The target was a putative zinc ribbon domain-containing protein from Bacteroidota.

Target sequence: MENKIICQSCGMPLDTEAVKGTEKNGLKSNEYCKYCYEDGTFKNPKMNLEDMENNVKNQMKKLELHEYAIQKAVNILPALKRWKSN

Starting nanobody, numbered sequentially along the chain: QVQLQESGGGLVQAGGSLRLSCTASGRDSNIRYEGWFRQAPGKDREFVAAIDLSDGSTDNAGSVKGRFTISRDNAKNTVYLQMNSLKPEDTAVYYCAALSLGDGWYFGGKYYWGQGTQVTVSS

This is the structural model for those sequences.
């Protein structure tokens, strides 16, 4: 479980090739998902950490996920590669 | 593509215990959460408990915290809800649910639902 590859921008699991983003050369990314990253660049390059936290929170609420699950997902974001260098 | 089948409901006296089971058949490799909701007559469906399949962590609604325990047997592909110290207000139809995140992650999640099992707690 702890060794699972997750998107270093939004925390999404990268379980299958279909959810992975792409590098500029077309290869699948092992670091970022397709919703965050394509063709070697972030799709939302001006988003800050707080914006991503709110986005994750709002989407999980739409799925009726309970507050503990939402808090857990939001809490990992600051440690992800994209955000800890900002 | 996934079918959920509940069992274990019934009539029980207040203070008693029941164990609900939910067995999944079929495959969806993108299921992230499994859990239980309940609906009492005339009320909205409410969250009861869930398990996050990625790390095994669990969560319970405040109204059942300390009394209900969710667990999973991966070999049997079965989720359990152990209900202790039952109260008349726990009377409801209990639905097993699984949330698939698919390619959509938070944007395209889909619930699978069981048919429900009646739990009736008499005073």
């Amino acid at each position: 479980m702890e060794n699972k590859i997750i998107c270093q921008s939004c925390g999404m699991p990268l379980d299958t090739e279909a959810v992975k983003g792409t590098e500029k050369n077309g290869l699948k990314s092992n670091e970022y998902c397709k919703y965050c990253y394509e063709d070697g660049t972030f799709k939302n390059p001006k988003m800050n950490l707080e914006d991503m936290e709110n986005n994750v929170k709002n989407q999980m609420k739409k799925l009726e996920l309970h507050e503990y699950a939402i808090q857990k997902a939001v809490n990992i974001l600051p440690a992800l590669k994209r955000w800890k260098s900002n | 593509q996934v079918q959920l089948q509940e069992s274990g409901g019934g009539l029980v006296q207040a203070g008693g215990s029941l164990r609900l089971s939910c067995t999944a058949s079929g495959r969806d490799s993108n299921i992230r959460y499994e859990g239980w909701f309940r609906q009492a007559p005339g009320k909205d469906r409410e969250f009861v408990a869930a398990i996050d399949l990625s790390d095994g962590s669990t969560d319970n609604a405040g109204s059942v915290k300390g009394r209900f325990t969710i667990s999973r047997d991966n070999a049997k592909n079965t989720v359990y809800l152990q209900m202790n110290s039952l109260k008349p207000e726990d009377t409801a139809v209990y639905y097993c649910a699984a949330l698939s995140l698919g390619d959509g992650w938070y944007f395209g999640g889909k619930y699978y639902w069981g048919q429900g099992t009646q739990v009736t707690v008499s005073s």

All structures and effects on binding described here were computed by a structure prediction model, and none was measured in a laboratory.

## Candidate 1

The binder substitutions p.Asn30Asp + p.Leu99Glu were predicted to be harmful relative to the starting design, the first baseline. They added negative charge to CDR1 and CDR3, but neither design could be placed reliably on the target, so no contact explained the decline.

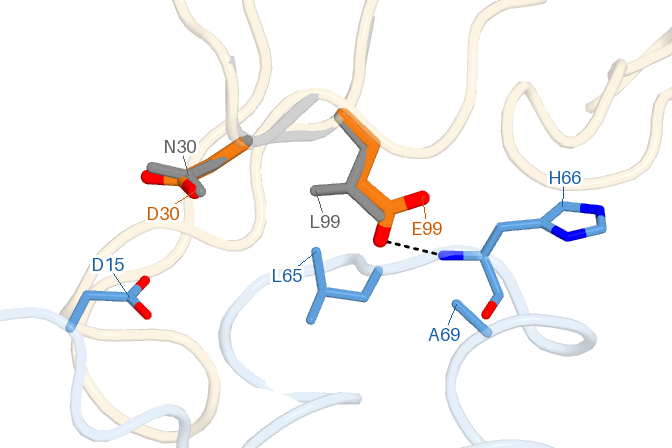
Binder p.Asn30Asp + p.Leu99Glu, with the old binder laid onto the new pose, showing old side chains in gray, new ones in orange, and target Asp15, Leu65, His66 and Ala69 in blue. Dashes in these pictures mark polar contacts in a single prediction; some don't hold up in repeat predictions, and the text doesn't count them.

## Candidate 2

Computed binding went down with p.Tyr33Leu + p.Leu99Pro + p.Tyr106Asp. The set removed aromatic rings from CDR1 and CDR3 and put a backbone-restricting proline in CDR3. The binding mode remained uncertain.

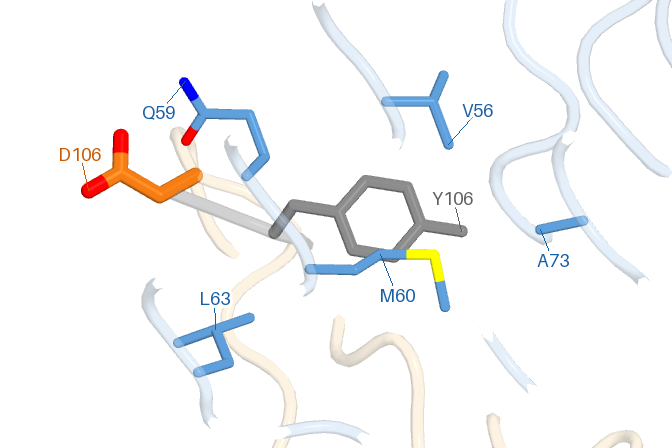
Binder p.Tyr106Asp, shown with target Val56, Gln59, Met60 and Leu63.

## Candidate 3

On its own, p.Tyr33Met was predicted to diminish binding. A flexible side chain apparently could not replace this CDR1 tyrosine, although there was no dependable pose to show why.

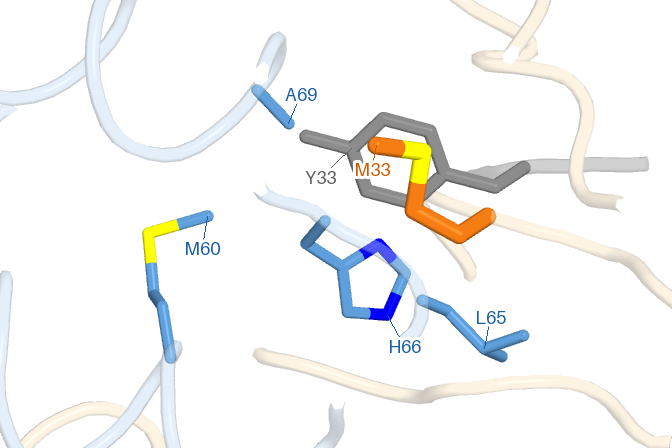
Binder p.Tyr33Met, with target Met60, Leu65, His66 and Ala69.

## Candidate 4

The CDR3 substitution p.Tyr111Phe was predicted to be harmful. Only a hydroxyl was removed, which suggested that this group mattered, but the complex was too uncertain to identify a partner for it.

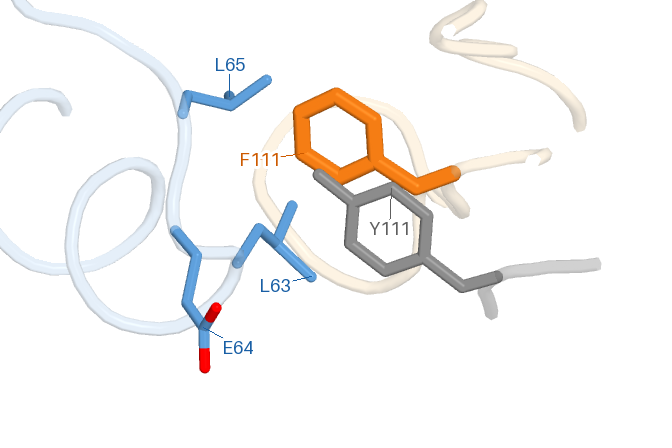
Target Leu63, Glu64 and Leu65, drawn with binder p.Tyr111Phe.

## Candidate 5

With p.Asp52Glu, computed binding stayed about level. The CDR2 side chain kept its charge and grew by one methylene, and the binder still lacked a reliable placement. The substitution was not carried forward.

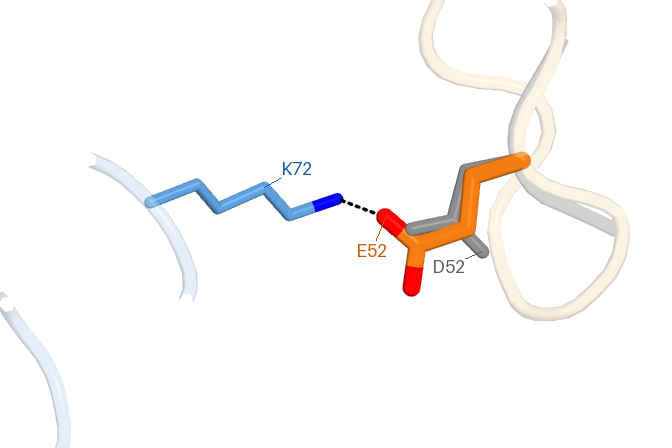
Binder p.Asp52Glu and target Lys72.

## Candidate 6

The combination p.Tyr33Gly + p.Tyr106Glu + p.Gly109Met was predicted to diminish binding. Like candidate 2, it removed tyrosines from CDR1 and CDR3, and it also added bulk at a CDR3 glycine. No trustworthy contacts were available to separate these effects.

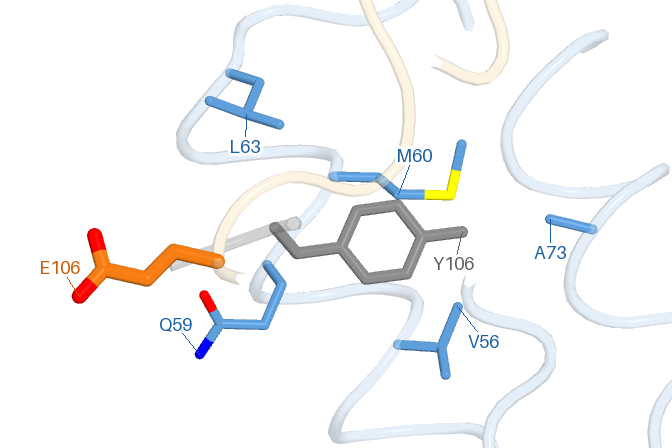
Binder p.Tyr106Glu, with target Val56, Gln59, Met60 and Leu63.

## Candidate 7

Computed binding fell after p.Arg32Asn + p.Asp55Gly + p.Tyr111Leu. CDR1 lost a positive charge, CDR2 a negative charge and CDR3 an aromatic ring. The pose stayed unresolved, as did the cause of the decline.

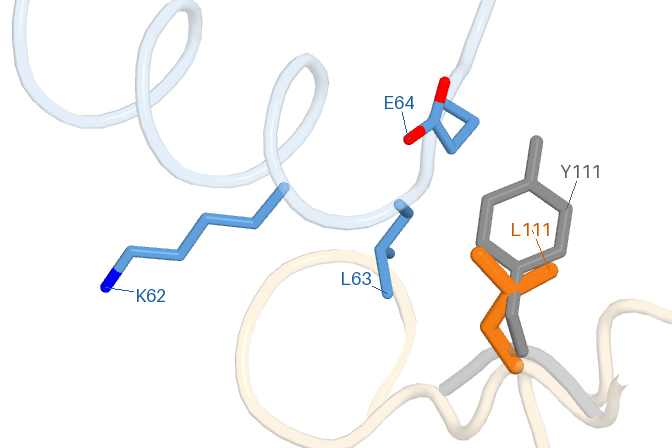
Binder p.Tyr111Leu with target Lys62, Leu63 and Glu64, the old binder laid onto the new pose.

## Candidate 8

Together, p.Asp52Glu + p.Asp55Ser + p.Tyr106Phe were predicted to be harmful, again without a dependable pose. The first had been harmless alone, which pointed tentatively to the lost CDR2 charge or CDR3 hydroxyl. The starting design remained the baseline.

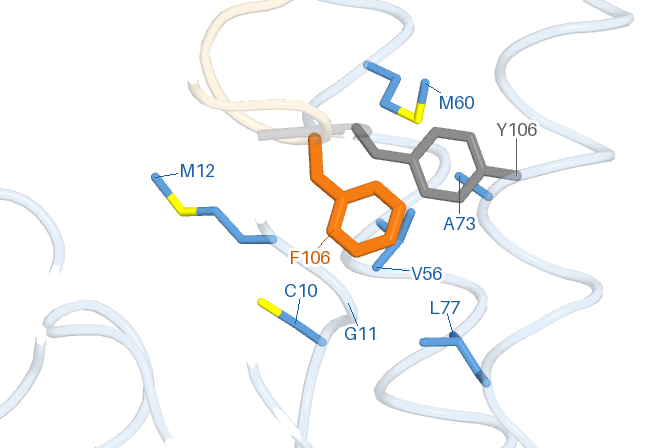
Binder p.Tyr106Phe with target Cys10, Met12, Val56 and Met60, the old binder laid onto the new pose.

## Candidate 9

The set p.Asn30Ser + p.Ala50Asn + p.Trp105Gly was predicted to boost binding greatly and became the baseline. The binder now adopted a well-defined pose, yet the new residues made little contact. Ser30 in CDR1 had no consistent partner, Asn50 in CDR2 grazed target Leu65, and Gly105 in CDR3 only brushed target Met12 and Val19.

Replacing a bulky tryptophan with flexible glycine may have let the neighbouring binder residues Tyr106 and Phe107 settle against the target. No candidate isolated that substitution, however, so the gain belonged to the set as a whole.

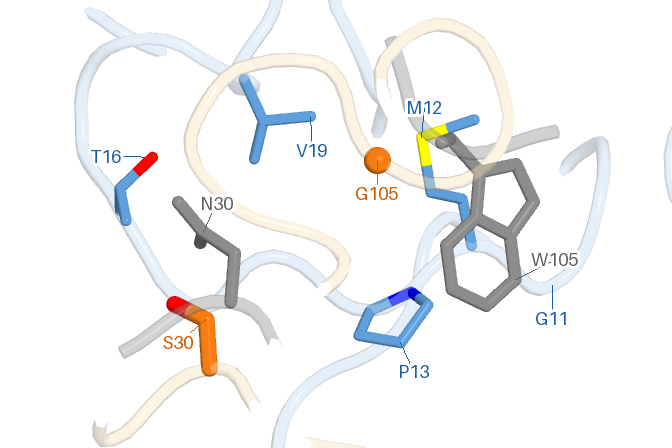
Binder p.Asn30Ser + p.Trp105Gly, with target Met12, Pro13, Thr16 and Val19.

## Candidate 10

Computed binding dropped sharply with p.Arg32Val. In the baseline, this CDR1 arginine lay near target Lys72, a potentially repulsive pairing of positive charges. Valine removed the charge, but the defined pose was lost. The contacts did not account for this, though a short, β-branched side chain may have suited the loop poorly.

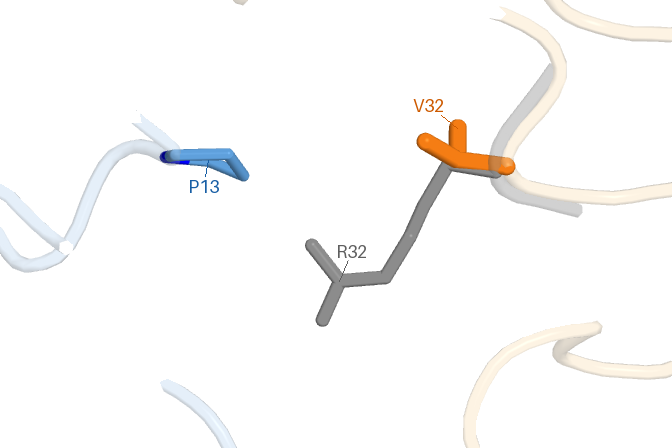
Binder p.Arg32Val and target Pro13.

## Candidate 11

In CDR3, p.Phe107Tyr was predicted to be helpful and was carried into the baseline. The ring still rested against target Met12, Tyr35 and Gln59, while the added hydroxyl formed a hydrogen bond with target Asn55. Gaining a polar partner without giving up packing apparently outweighed the loss of a hydrogen bond between the backbone of binder Tyr106 and target Gln59.

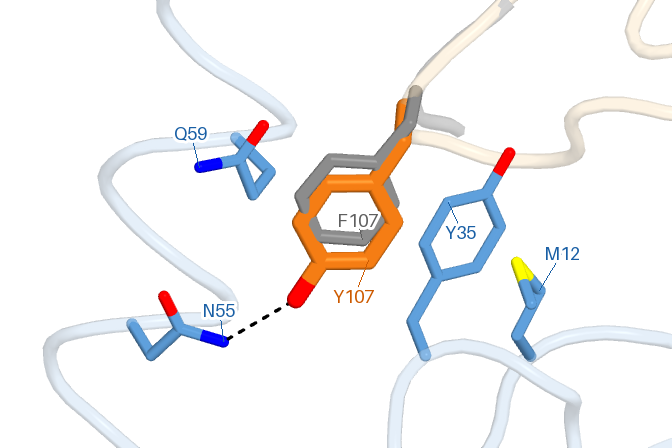
Binder p.Phe107Tyr, with target Met12, Tyr35, Asn55 and Gln59.

## Candidate 12

The pair p.Tyr33Phe + p.Tyr107Phe was predicted to diminish binding. Binder Phe33 kept the tyrosine's packing against target Leu65 and Ala69, whereas Phe107 gave up the hydrogen bond to target Asn55. Elsewhere, binder Tyr106 gained contact with target Leu65, and binder Arg32 no longer lay near target Lys72. Reversal of the previous gain was the simplest explanation, although a cost at position 33 could not be excluded.

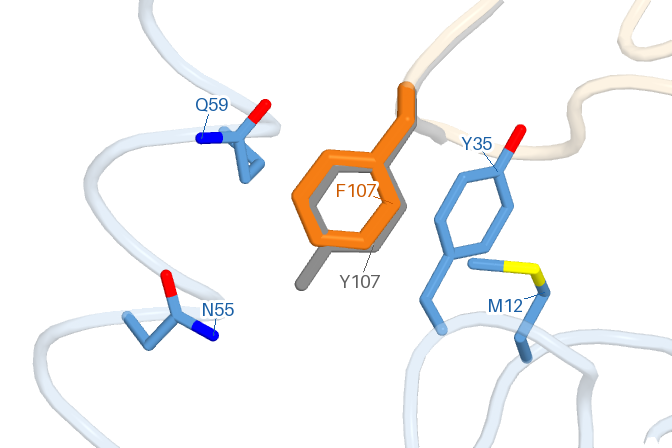
Target Met12, Tyr35, Asn55 and Gln59, drawn with binder p.Tyr107Phe.

## Candidate 13

Introducing p.Arg32Trp + p.Asp55Gln was predicted to be very harmful. Binder Trp32 exchanged the arginine's proximity to target Lys72 for packing against target Pro13, Met60 and Leu65. In CDR2, neutral Gln55 lost the aspartate's salt bridge to Lys72 and only skimmed target Met1 and Lys4.

The losses extended further. Binder Asp52 no longer paired with Lys72, and binder Asp59 and Asp103 lost their hydrogen bonds to the target Tyr68 backbone and Thr16, respectively. Neither the tryptophan's packing nor new contacts from binder Tyr106 to target Cys10 and Gln59 appeared to compensate. Either substitution could have caused the disruption.

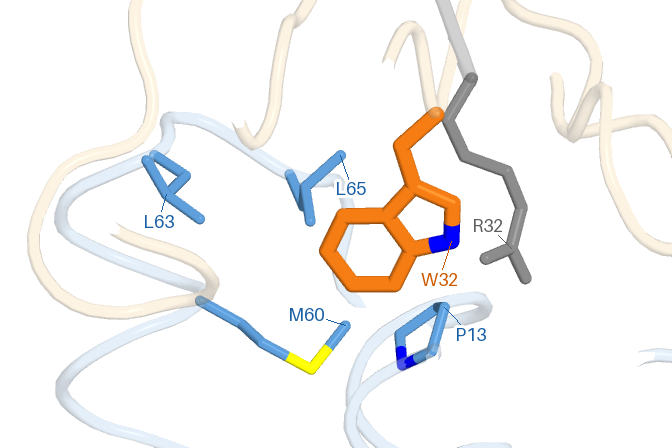
Binder p.Arg32Trp, with target Pro13, Met60, Leu63 and Leu65.

## Candidate 14

With p.Tyr33Trp + p.Tyr106Leu, computed binding went down steeply, and the binder could no longer be placed reliably. Its Tyr33 had lain against target Leu65 and Ala69, and its Tyr106 against target Met12, Pro13, Met60 and Leu63. Both replacements were hydrophobic, which suggested that at least one of these nonpolar patches required a particular side-chain shape as well.

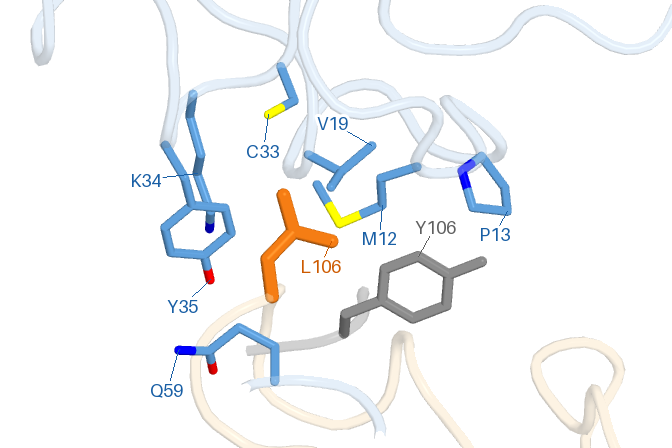
Binder p.Tyr106Leu with target Met12, Pro13, Tyr35 and Gln59, the variant laid onto the earlier design's pose.

## Candidate 15

The substitutions p.Asn50Ala + p.Tyr106Phe + p.Tyr107Phe were predicted to diminish binding severely. Binder Ala50 met target His66 where the asparagine had grazed Leu65. Binder Phe106 kept target Met12 and Met60 but traded Pro13 and Leu63 for Val56, and binder Phe107 again lacked the bond to target Asn55.

The pose also moved, and hydrogen bonds were lost between binder Asp59 and the target Ala69 backbone, and between the binder Gly104 backbone and target Tyr35. Nonpolar packing thus seemed insufficient to hold the orientation, although the individual contributions were not separable.

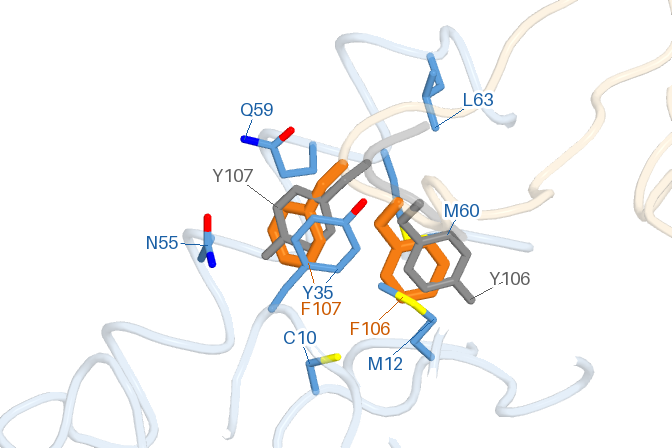
Binder p.Tyr106Phe + p.Tyr107Phe, with target Met12, Tyr35, Asn55, Gln59 and Met60.

## Candidate 16

Alone, p.Arg32Tyr was predicted to be harmless, leaving binding about unchanged. The tyrosine removed the positive charge near target Lys72, lay against target Lys4, Pro13 and Asp15, and formed a hydrogen bond with Asp15. These favourable-looking contacts brought no net gain, and the baseline kept arginine. Set against the valine result, the outcome suggested that reach mattered more than charge here.

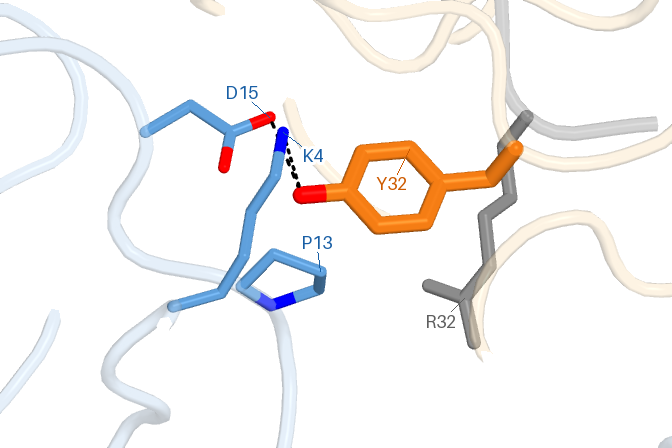
Binder p.Arg32Tyr, with target Lys4, Pro13 and Asp15.

## Candidate 17

Computed binding held roughly steady with p.Leu101Phe, which was not retained. Both side chains at this CDR3 position contacted target Pro13. Nearby, binder Tyr106 gained target Cys10, Gly11 and Val56 but left Leu63, and the binder Gly104 backbone lost its hydrogen bond to target Tyr35. The gains and losses may have cancelled.

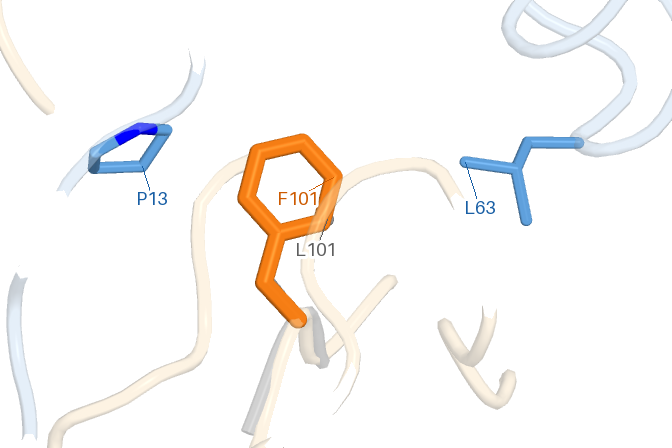
Target Pro13 and Leu63, drawn with binder p.Leu101Phe.

## Candidate 18

The CDR3 pair p.Tyr106Ile + p.Tyr111Asp was predicted to be highly harmful, and no dependable pose remained. Binder Tyr106 had covered target Met12, Pro13, Met60 and Leu63, while binder Tyr111 had both leaned on Leu63 and formed a hydrogen bond with its backbone. Isoleucine lacks a broad ring, and a short, charged aspartate is a poor partner for leucine, so either substitution could plausibly have undermined this region.

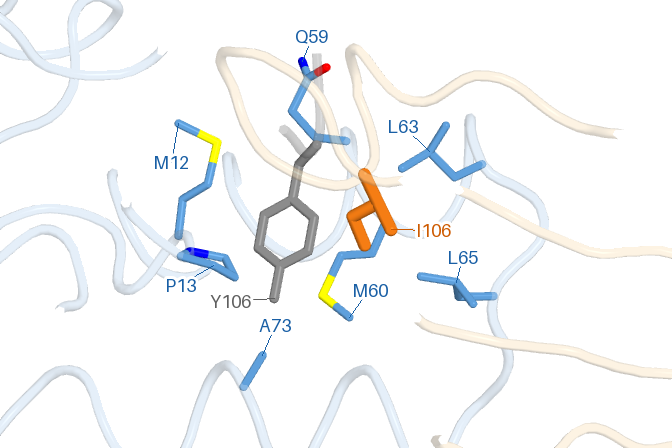
Binder p.Tyr106Ile with target Met12, Pro13, Met60 and Leu63, the variant laid onto the earlier design's pose.

## Candidate 19

Computed binding went up with p.Arg32Tyr + p.Gly108Glu, and both entered the baseline. In place of the arginine near target Lys72, binder Tyr32 formed hydrogen bonds with target Lys4 and Asp15 and rested against Pro13 and Asp15. In CDR3, where glycine had made no lasting contact, Glu108 lay against target Tyr35 and formed a hydrogen bond with it.

Binder Ser30 also gained a hydrogen bond to target Asp15, and binder Tyr106 exchanged target Leu63 for Gly11 and Val56. The salt bridge from binder Arg45 to target Glu64 was lost, as was the bond from the binder Gly104 backbone to target Tyr35. Because p.Arg32Tyr alone had been neutral, the gain probably came from Glu108, whose carboxylate suits a tyrosine hydroxyl, acting independently or together with Tyr32.

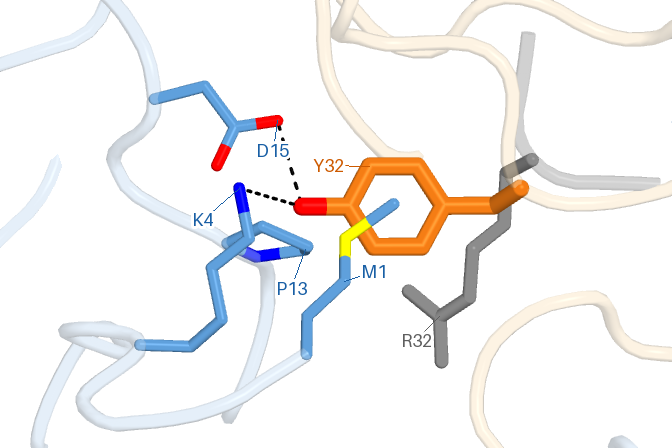
Binder p.Arg32Tyr, with target Met1, Lys4, Pro13 and Asp15.

## Final design

Candidate 19 was the best design overall, with a confidently modelled interface and far better predicted binding than the start. It carried p.Asn30Ser + p.Arg32Tyr + p.Ala50Asn + p.Trp105Gly + p.Phe107Tyr + p.Gly108Glu.

Final sequence: QVQLQESGGGLVQAGGSLRLSCTASGRDSSIYYEGWFRQAPGKDREFVANIDLSDGSTDNAGSVKGRFTISRDNAKNTVYLQMNSLKPEDTAVYYCAALSLGDGGYYEGKYYWGQGTQVTVSS

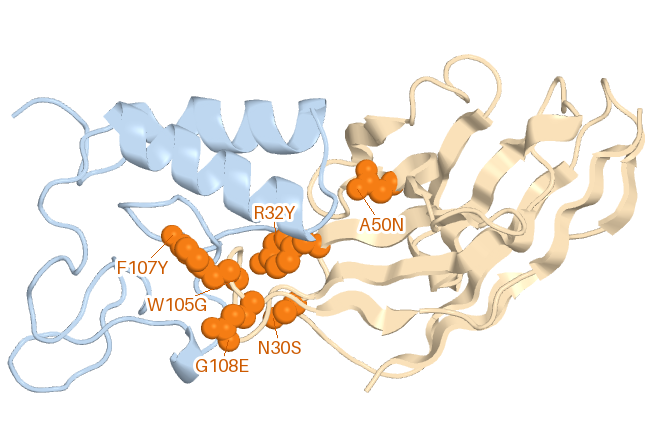
The whole final complex, with the target in pale blue, the binder in pale orange and side chains that differ from the start as orange spheres.

The predictions favoured a binder that laid tyrosines across the target's nonpolar surface: Tyr33 on target Leu65 and Ala69, Tyr106 on target Met12, Val56 and Met60, Tyr107 on target Met12 and Tyr35, and Tyr111 on target Leu63. The last two also made hydrogen bonds, and phenylalanine did worse at both. Binder Leu99 and Leu101 added hydrophobic packing, with framework Phe37 and Phe47 against target Glu64 and His66.

Polar contacts surrounded this core. Acidic binder residues at 52 and 55 paired with target Lys72, binder Asp103 and Glu108 bonded to target Thr16 and Tyr35, respectively, and binder Ser30 and Tyr32 engaged target Asp15. Binder Ser30, Asn50 and Gly105 were supported only as a group.

The predictions argued against valine at binder position 32, where arginine or tyrosine served, and against methionine at 33. Less directly, because the evidence came from combined substitutions, they also argued against replacing binder Tyr106 or removing the negative charge at 55.